Redesigning a minibinder against a bacterial nucleotidyl transferase domain

A phenylalanine projects from a helix of the target, a bacterial polymerase nucleotidyl transferase domain-containing protein. Around it lies a site where hydrophobic side chains mix with acidic ones and a strand offers its backbone for hydrogen bonding. The starting binder was a helical protein of 82 residues. All structures and verdicts on binding below came from computation, and none from experiment.

Target sequence: MDIPDTKRKALEIFISKLKAEVGDKLLGIYLFGSTAKGEVTPQSDIDVLVVYSDMAEEELLKVISDIGFQIACDLGELIEPVVMSKEEYESSLGSSPFLWEVLRFGVPLFTKRK

Starting binder: MLFRRLRRLSKRELDYWRYYAQKVIEFIEEREENGKSDPAAEILQEIRDALEILSSTSSDEESEIAIYKLAKLIKRFLRLLQ

A model of the two together, with the target as the first chain:
């Protein structure tokens, strides 16, 4: 993965902490945007899609914001999340140009088996 | 990442930045408690003002303006951490 070192470290920490906090309710994490395309600058944000189930969206957003703030403090990287519940993900597969672009051109960072 | 796409920011985007801004406030207030004038104090007041607007408004336009300001303030704050 041809990504600047600090952004790669930020993604590794994000994945690890989110898996630890969300557990089996975490269904997927996808990198998209300029970082996924290798068109990154030092000022570029890191765009991620997080797919989840069986928890309140508010709870997930609080977890992600806490992790994101820690990473910003430690590494100076800003992570910008988009979240989708399982239901939204499934209903969007047939209708969302955004989701099609993420799945076609993005980088799957984590996908839950079964 | 896009702050604006085709239309107004979604509630989840507003909620995310609101929670993030609360973490920034807590961080700055902890530094102020250590007895030193914080160069981020102006940023803190602007963040508080934007959060007040978000909590009190029913206008989608006013909310959109406030969250745009929050995103800019957060990025400015992060540069101070460097």
């Amino acid at each position: 993965m041809d990504i600047p070192d600090t952004k790669r470290k930020a993604l590794e920490i994000f994945i690890s902490k989110l898996k630890a906090e969300v557990g089996d309710k975490l269904l997927g994490i996808y990198l998209f945007g300029s970082t996924a395309k290798g068109e990154v600058t030092p000022q570029s944000d890191i765009d991620v899609l997080v797919v989840y189930s069986d928890m309140a969206e508010e709870e997930l957003l609080k977890v992600i914001s806490d992790i994101g703030f820690q990473i910003a403090c430690d590494l100076g990287e800003l992570i910008e999340p988009v979240v989708m519940s399982k239901e939204e993900y499934e209903s969007s597969l047939g209708s969302s140009p955004f989701l099609w672009e993420v799945l076609r051109f993005g980088v799957p960072l984590f996908t839950k088996r079964k | 990442m896009l702050f604006r796409r085709l239309r107004r920011l979604s509630k989840r985007e507003l909620d995310y930045w609101r929670y993030y801004a609360q973490k920034v406030i807590e961080f700055i207030e902890e530094r102020e408690e250590n007895g030193k004038s914080d160069p981020a104090a102006e940023i803190l007041q602007e963040i508080r003002d934007a959060l007040e607007i978000l909590s009190s408004t029913s206008s989608d336009e006013e909310s959109e303006i406030a969250i745009y300001k929050l995103a800019k303030l957060i990025k400015r704050f992060l540069r101070l951490l460097q």

That phenylalanine was target F69, and binder Y20, K23, V24, F27 and F77 gathered around it. Farther along the binder's first helix, R12 formed salt bridges with target E57 and E88. From the third helix, K75 paired with target D45, and L81 rested against target C73. Each round made one or more swaps in the binder, starting from the best design so far, and was judged against that design.

Round 1. F3->W + Y16->F outperformed the starting design in silico. In the binder's opening loop, W3 reached target F32 and F98, whereas F3 had held no lasting contact. On the first helix, F16 kept the tyrosine's contacts with target I64, S65 and P81, but gave up L61 and a hydrogen bond to the I79 backbone. Added aromatic contact or the removal of a buried polar group could have helped. Both swaps were carried forward.

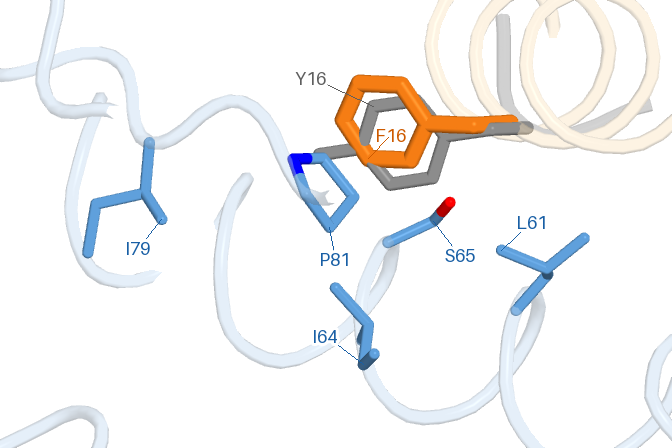
Y16->F beside target L61, I64, S65, I79 and P81, with the old side chain in gray, the new one in orange and target residues in blue. Only one of the repeated predictions is pictured each time, with dashes for its possible hydrogen bonds; a bond that most other predictions lack is treated as absent in the text.

Round 2. R79->Q + L81->N was disfavored by the calculation. Both positions lay on the third helix. Q79 only grazed target Q43, while N81 lost the leucine's contact with target C73. A polar amide may have been a poor substitute beside that cysteine, though the swaps were not separated. Neither was kept.

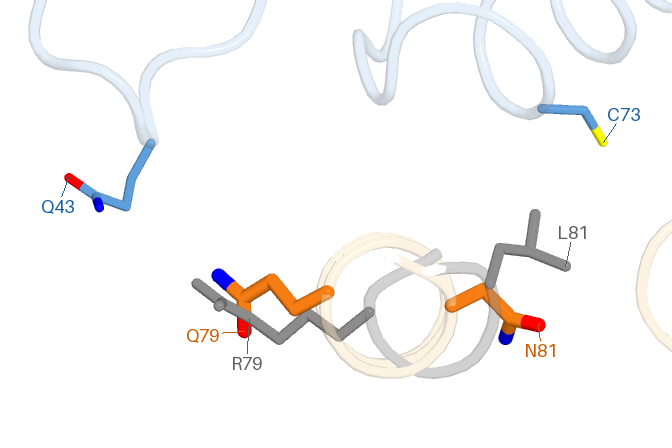
R79->Q + L81->N with target Q43 and C73.

Round 3. With D15->I + Y19->N + K23->N + E32->R, computed binding went up. On the first helix, I15 settled against target E58 and L61, where the aspartate had only brushed L61. That plausibly added hydrophobic contact and removed an acid from an acidic neighborhood. N19 kept only target K62, losing L61 and a hydrogen bond to E58. N23 traded a salt bridge with target D66 for a hydrogen bond and stayed against F69. Loop position 32 remained off the interface. All four swaps were adopted, with the credit undivided.

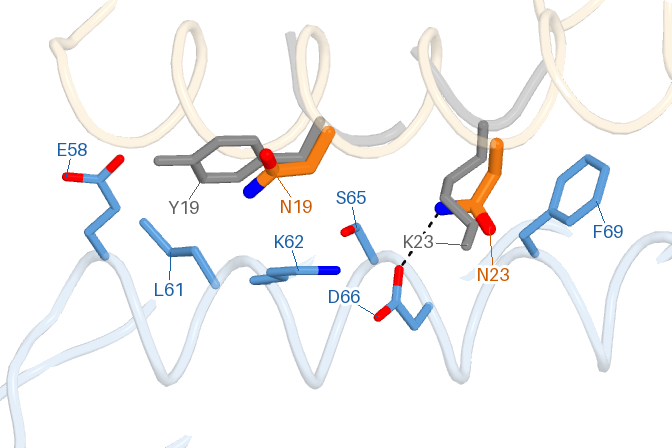
Y19->N + K23->N near target E58, L61, K62, S65, D66 and F69.

Round 4. Y20->W + V24->N + L78->G + L81->S underperformed by a wide margin in silico. The variant could not be placed reliably on the target, so its contacts were unknown. The original residues had together covered target F69, A72, C73 and L78. Enlarging one while making three smaller or more polar probably spoiled that fit, and glycine may also have loosened the third helix. The set was discarded.

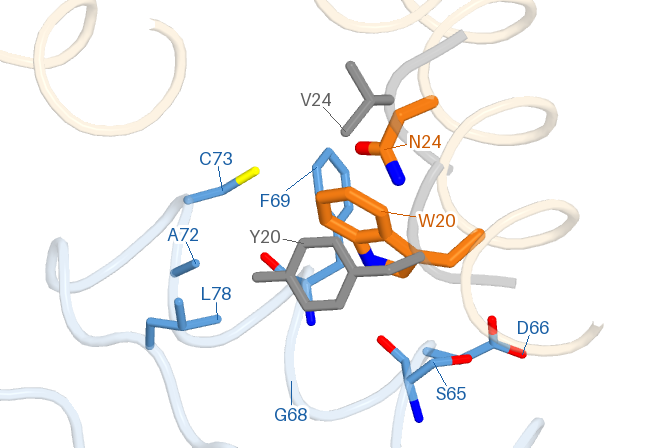
Y20->W + V24->N, superimposed on the earlier design's pose, near target G68, F69, A72, C73 and L78.

Round 5. F16->L + L81->Y was expected to be a weaker binder. Of the phenylalanine's partners, target I64, S65 and P81, L16 reached only P81, suggesting that leucine covered this surface less well than a flat ring. Y81 made no lasting contact in place of the one with target C73. Either change could have been costly, and both were dropped.

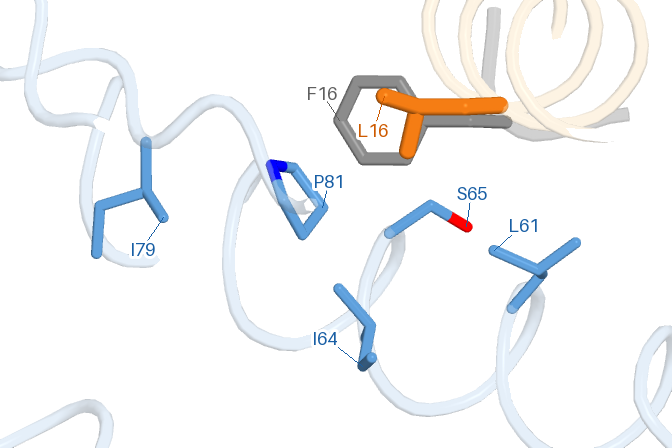
F16->L near target L61, I64, S65, I79 and P81.

Round 6. The calculation favored Y20->M + I67->T. M20 stayed against target S65 and F69 but relinquished the tyrosine's contacts with target G68 and L78, including a backbone hydrogen bond to G68. Meanwhile, binder N23 gained a hydrogen bond to the backbone of target S65. A flexible methionine may have let the helix settle differently, although a contribution from T67, off the interface on the third helix, could not be excluded. This became the best design so far.

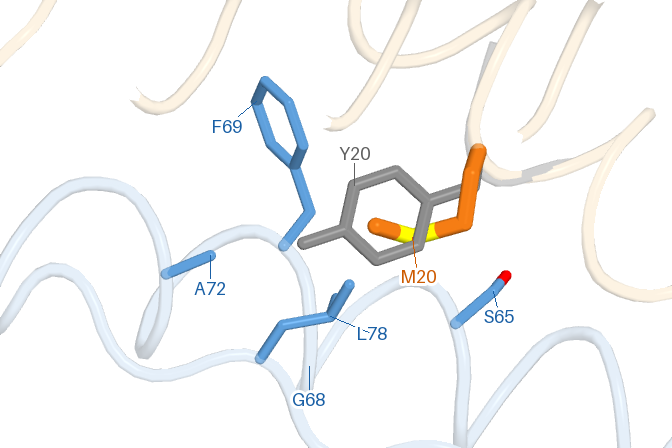
Y20->M beside target S65, G68, F69, A72 and L78.

Round 7. L14->A left computed binding about level. Neither side chain at this first-helix position engaged the target. Elsewhere, binder F77 and L81 lost touch with target F69 and C73 at no evident cost, a caution against explaining an outcome by a single contact. L14 was retained.

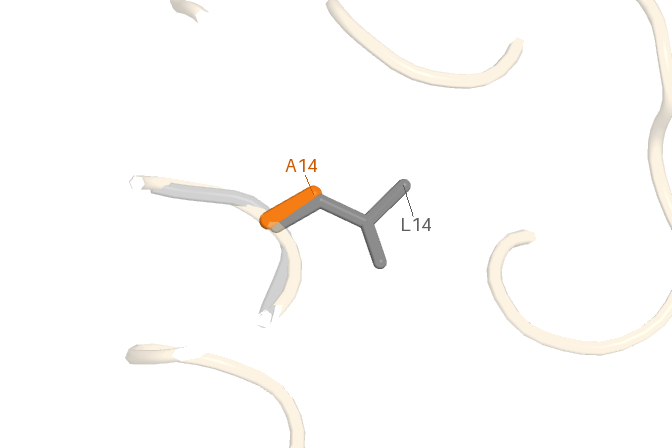
L14->A, with no target residue near enough to be drawn.

Round 8. N23->Y underperformed in silico. The tyrosine lay against target S65, D66 and F69 but lacked the asparagine's hydrogen bonds to D66 and the S65 backbone. Binder N19 also shifted from target K62 to S65. Because this swap came alone, it suggested that a compact hydrogen-bonding group suited the spot better than a broad ring. N23 stayed.

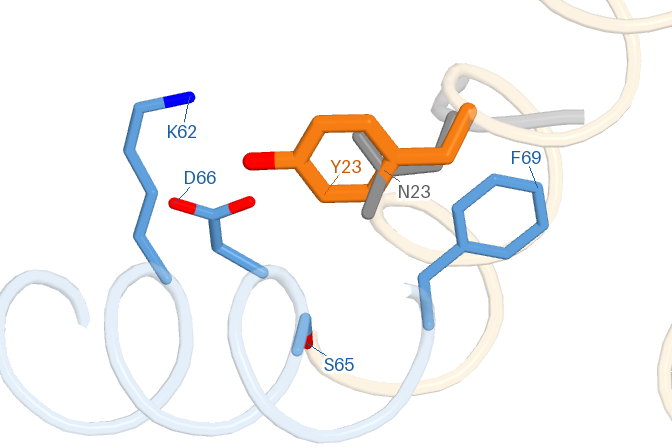
N23->Y near target K62, S65, D66 and F69.

Round 9. Computed binding went down with R5->I + W17->K. In the opening loop, R5 had only skimmed target S96 and P97, and I5 held no contact. On the first helix, W17 had lain against target L78 and E80. K17 formed a salt bridge with E80 but left L78, while binder K75 lost its own bridge to E80. The lysine may thus have merely displaced an existing charge pair while sacrificing hydrophobic cover. Neither swap went forward.

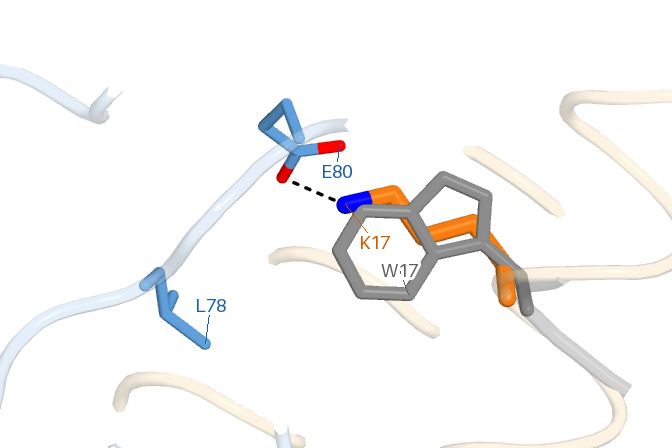
W17->K beside target L78 and E80.

Round 10. F16->L + N23->T was strongly disfavored by the calculation. No trustworthy bound arrangement emerged. The swaps removed both the ring against target S65 and P81 and the amide that bonded to target S65 and D66. Threonine is polar, but it is shorter and branches near the backbone, so it may have been unable to reproduce those bonds. The pair was rejected.

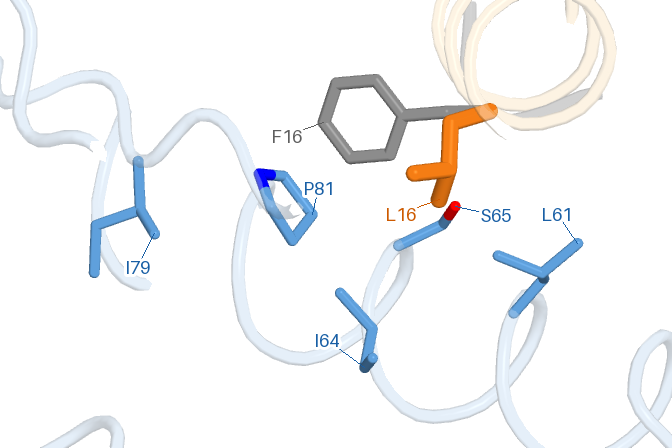
F16->L with target L61, I64, S65, I79 and P81.

Round 11. K75->R + L81->F was expected to bind more weakly. Like the lysine, R75 bridged to target D45 and E80 and touched target L78. F81 lost the contact with target C73, although binder Q82 gained hydrogen bonds to the backbone of target A72 and G76. With the charge pairs preserved, the bulkier residue at 81 was the likelier cause. The best design so far was unchanged.

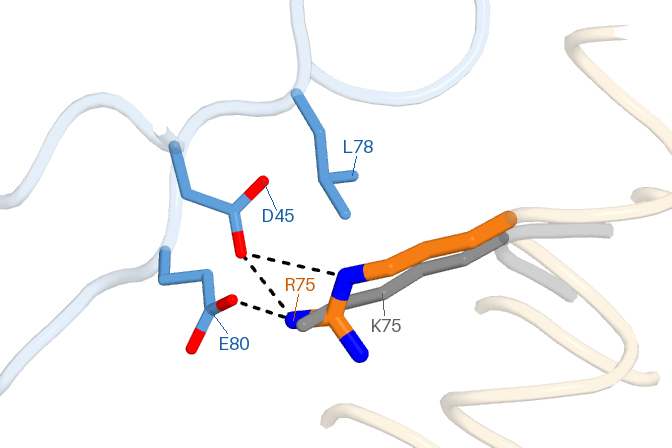
K75->R among target D45, L78 and E80.

Round 12. R5->Q was neither favored nor disfavored by the calculation. The arginine's glancing contact with target S96 and P97 disappeared, and the glutamine found no replacement. R5 therefore seemed to contribute little, which pointed to W17->K as the more probable liability in round 9. The swap was not adopted.

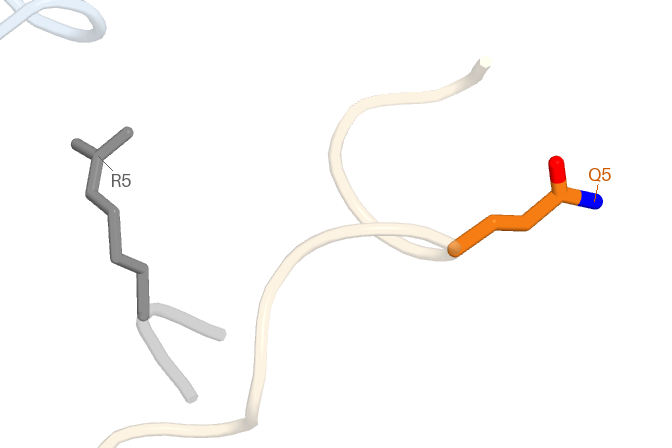
R5->Q, with the old binder superimposed on the new pose and no target residue close enough to show.

Round 13. F16->Y + L81->K sent computed binding sharply down. Y16 kept target S65 and P81, and regained I64 and the hydrogen bond to the I79 backbone. K81 still touched target C73, while binder N19 lost target K62. These contacts did not explain so large a fall. Placing a hydroxyl and a charge against largely nonpolar surfaces may have carried a cost in shedding water. Both swaps were discarded.

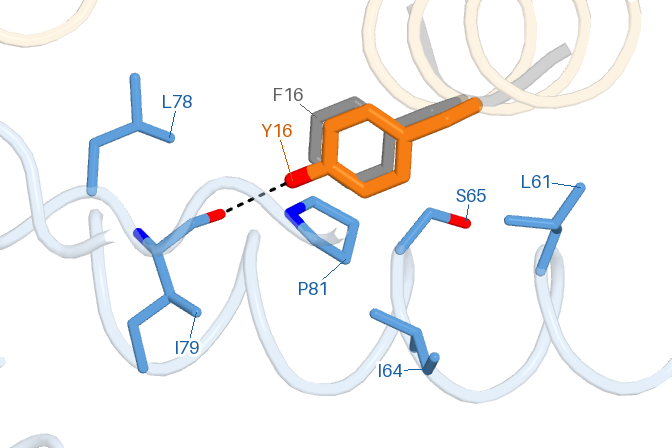
F16->Y near target L61, I64, S65, L78, I79 and P81.

Round 14. P39->E outperformed the best design so far in silico. Neither residue at this second-helix position contacted the target, and the only interface change was that binder F77 lost target F69, so contacts offered no explanation. Glutamate generally suits a helix better than proline, making an effect on the binder's own fold possible. E39 was carried forward.

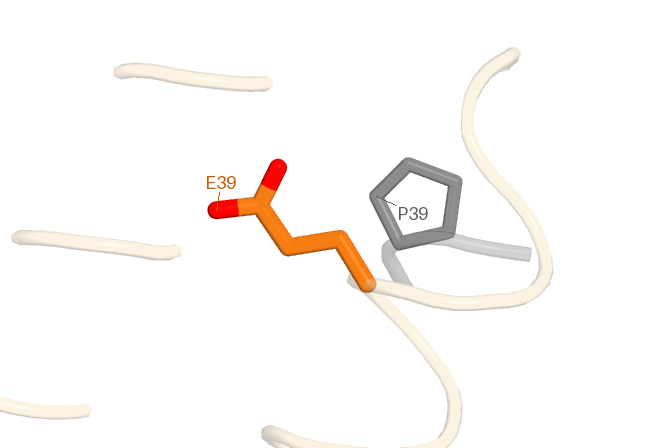
P39->E, with no target residue within drawing range.

Round 15. K75->R performed about equally in silico. The arginine preserved the salt bridges to target D45 and E80 and the contact with target L78. Either long, positive side chain apparently suited this acidic spot, which strengthened the case against L81->F in round 11. K75 remained.

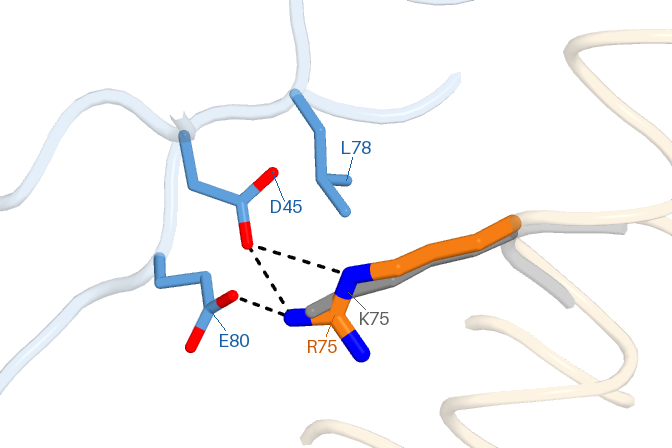
K75->R beside target D45, L78 and E80.

Round 16. With E13->H, computed binding stayed much the same. Although position 13 neighbored R12 on the first helix, neither glutamate nor histidine made lasting contact with the target, which probably explained the tolerance. E13 was left in place.

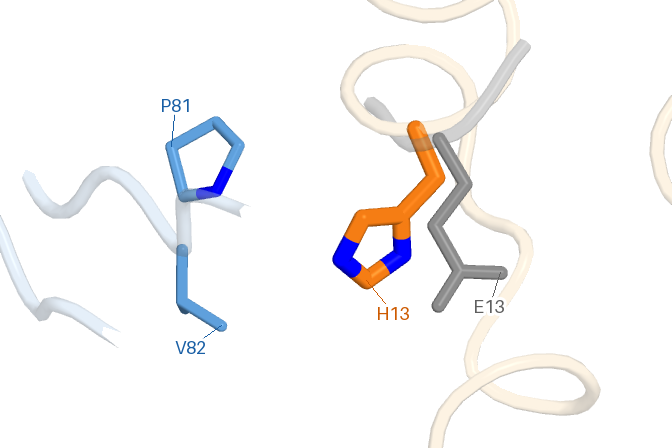
E13->H with target P81 and V82.

Round 17. W3->S + N23->I + F27->I + K75->R was expected to be a much weaker binder. I23 touched target F69 but could not supply the hydrogen bonds to S65 and D66. I27 also kept F69 but lost target C73, as did binder L81. R75 preserved its salt bridges. W3 had no lasting target contact by this stage, and S3 had none either. The changes at 23 and 27 were the likeliest causes, though neither was isolated here, and the set was rejected.

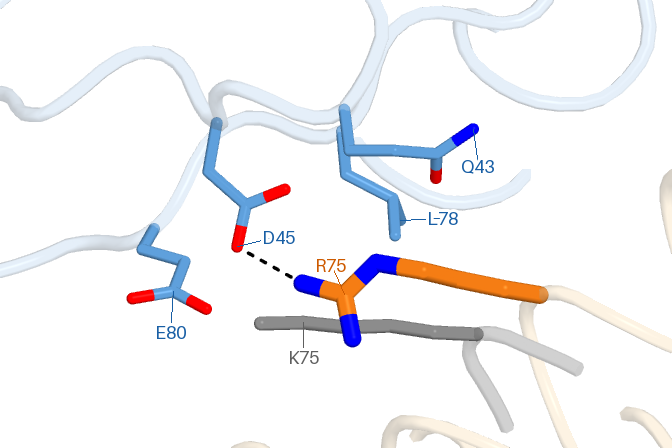
K75->R near target Q43, D45, L78 and E80.

The best design overall came from round 14 and carried F3->W + D15->I + Y16->F + Y19->N + Y20->M + K23->N + E32->R + P39->E + I67->T. It was expected to be a far stronger binder than the start, and its interface was predicted with confidence.

Final binder: MLWRRLRRLSKRELIFWRNMAQNVIEFIEERRENGKSDEAAEILQEIRDALEILSSTSSDEESEIATYKLAKLIKRFLRLLQ

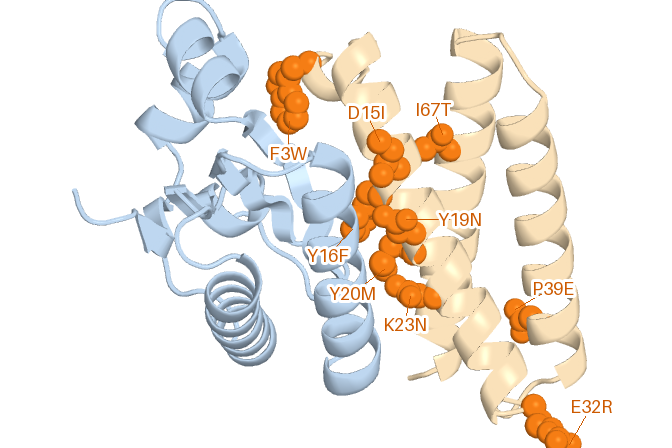
The whole final complex, with the target in pale blue, the binder in pale orange and side chains that differ from the start as orange spheres.

The predictions favored hydrophobic cover around target F69, A72 and C73, supplied by binder M20, V24, F27, L78 and L81. Toward the other end of the first helix, they favored I15 against target L61, phenylalanine at 16 against target P81, and tryptophan at 17 across target L78 and E80. Most of these preferences were inferred from combined swaps.

Among polar contacts, the clearest predicted preference was for asparagine at 23, hydrogen bonded to target D66 and the S65 backbone. Position 75 accepted lysine or arginine opposite target D45 and E80. R12 held target E57, E88 and the V83 backbone, though it was never varied. Positions 5, 13 and 14 tolerated the single swaps tried, and glutamate was favored over proline at 39, away from the interface.

The calculation argued against tyrosine at 23 and, less directly, against threonine or isoleucine there, leucine at 16 and lysine at 17. Every variant that replaced L81 also fared worse, whether the substitute was polar, charged or aromatic, although each carried other swaps. Overall, the predictions favored well-fitted hydrophobic side chains, a compact amide beside target D66, and positive charges facing the acids at either end of the site.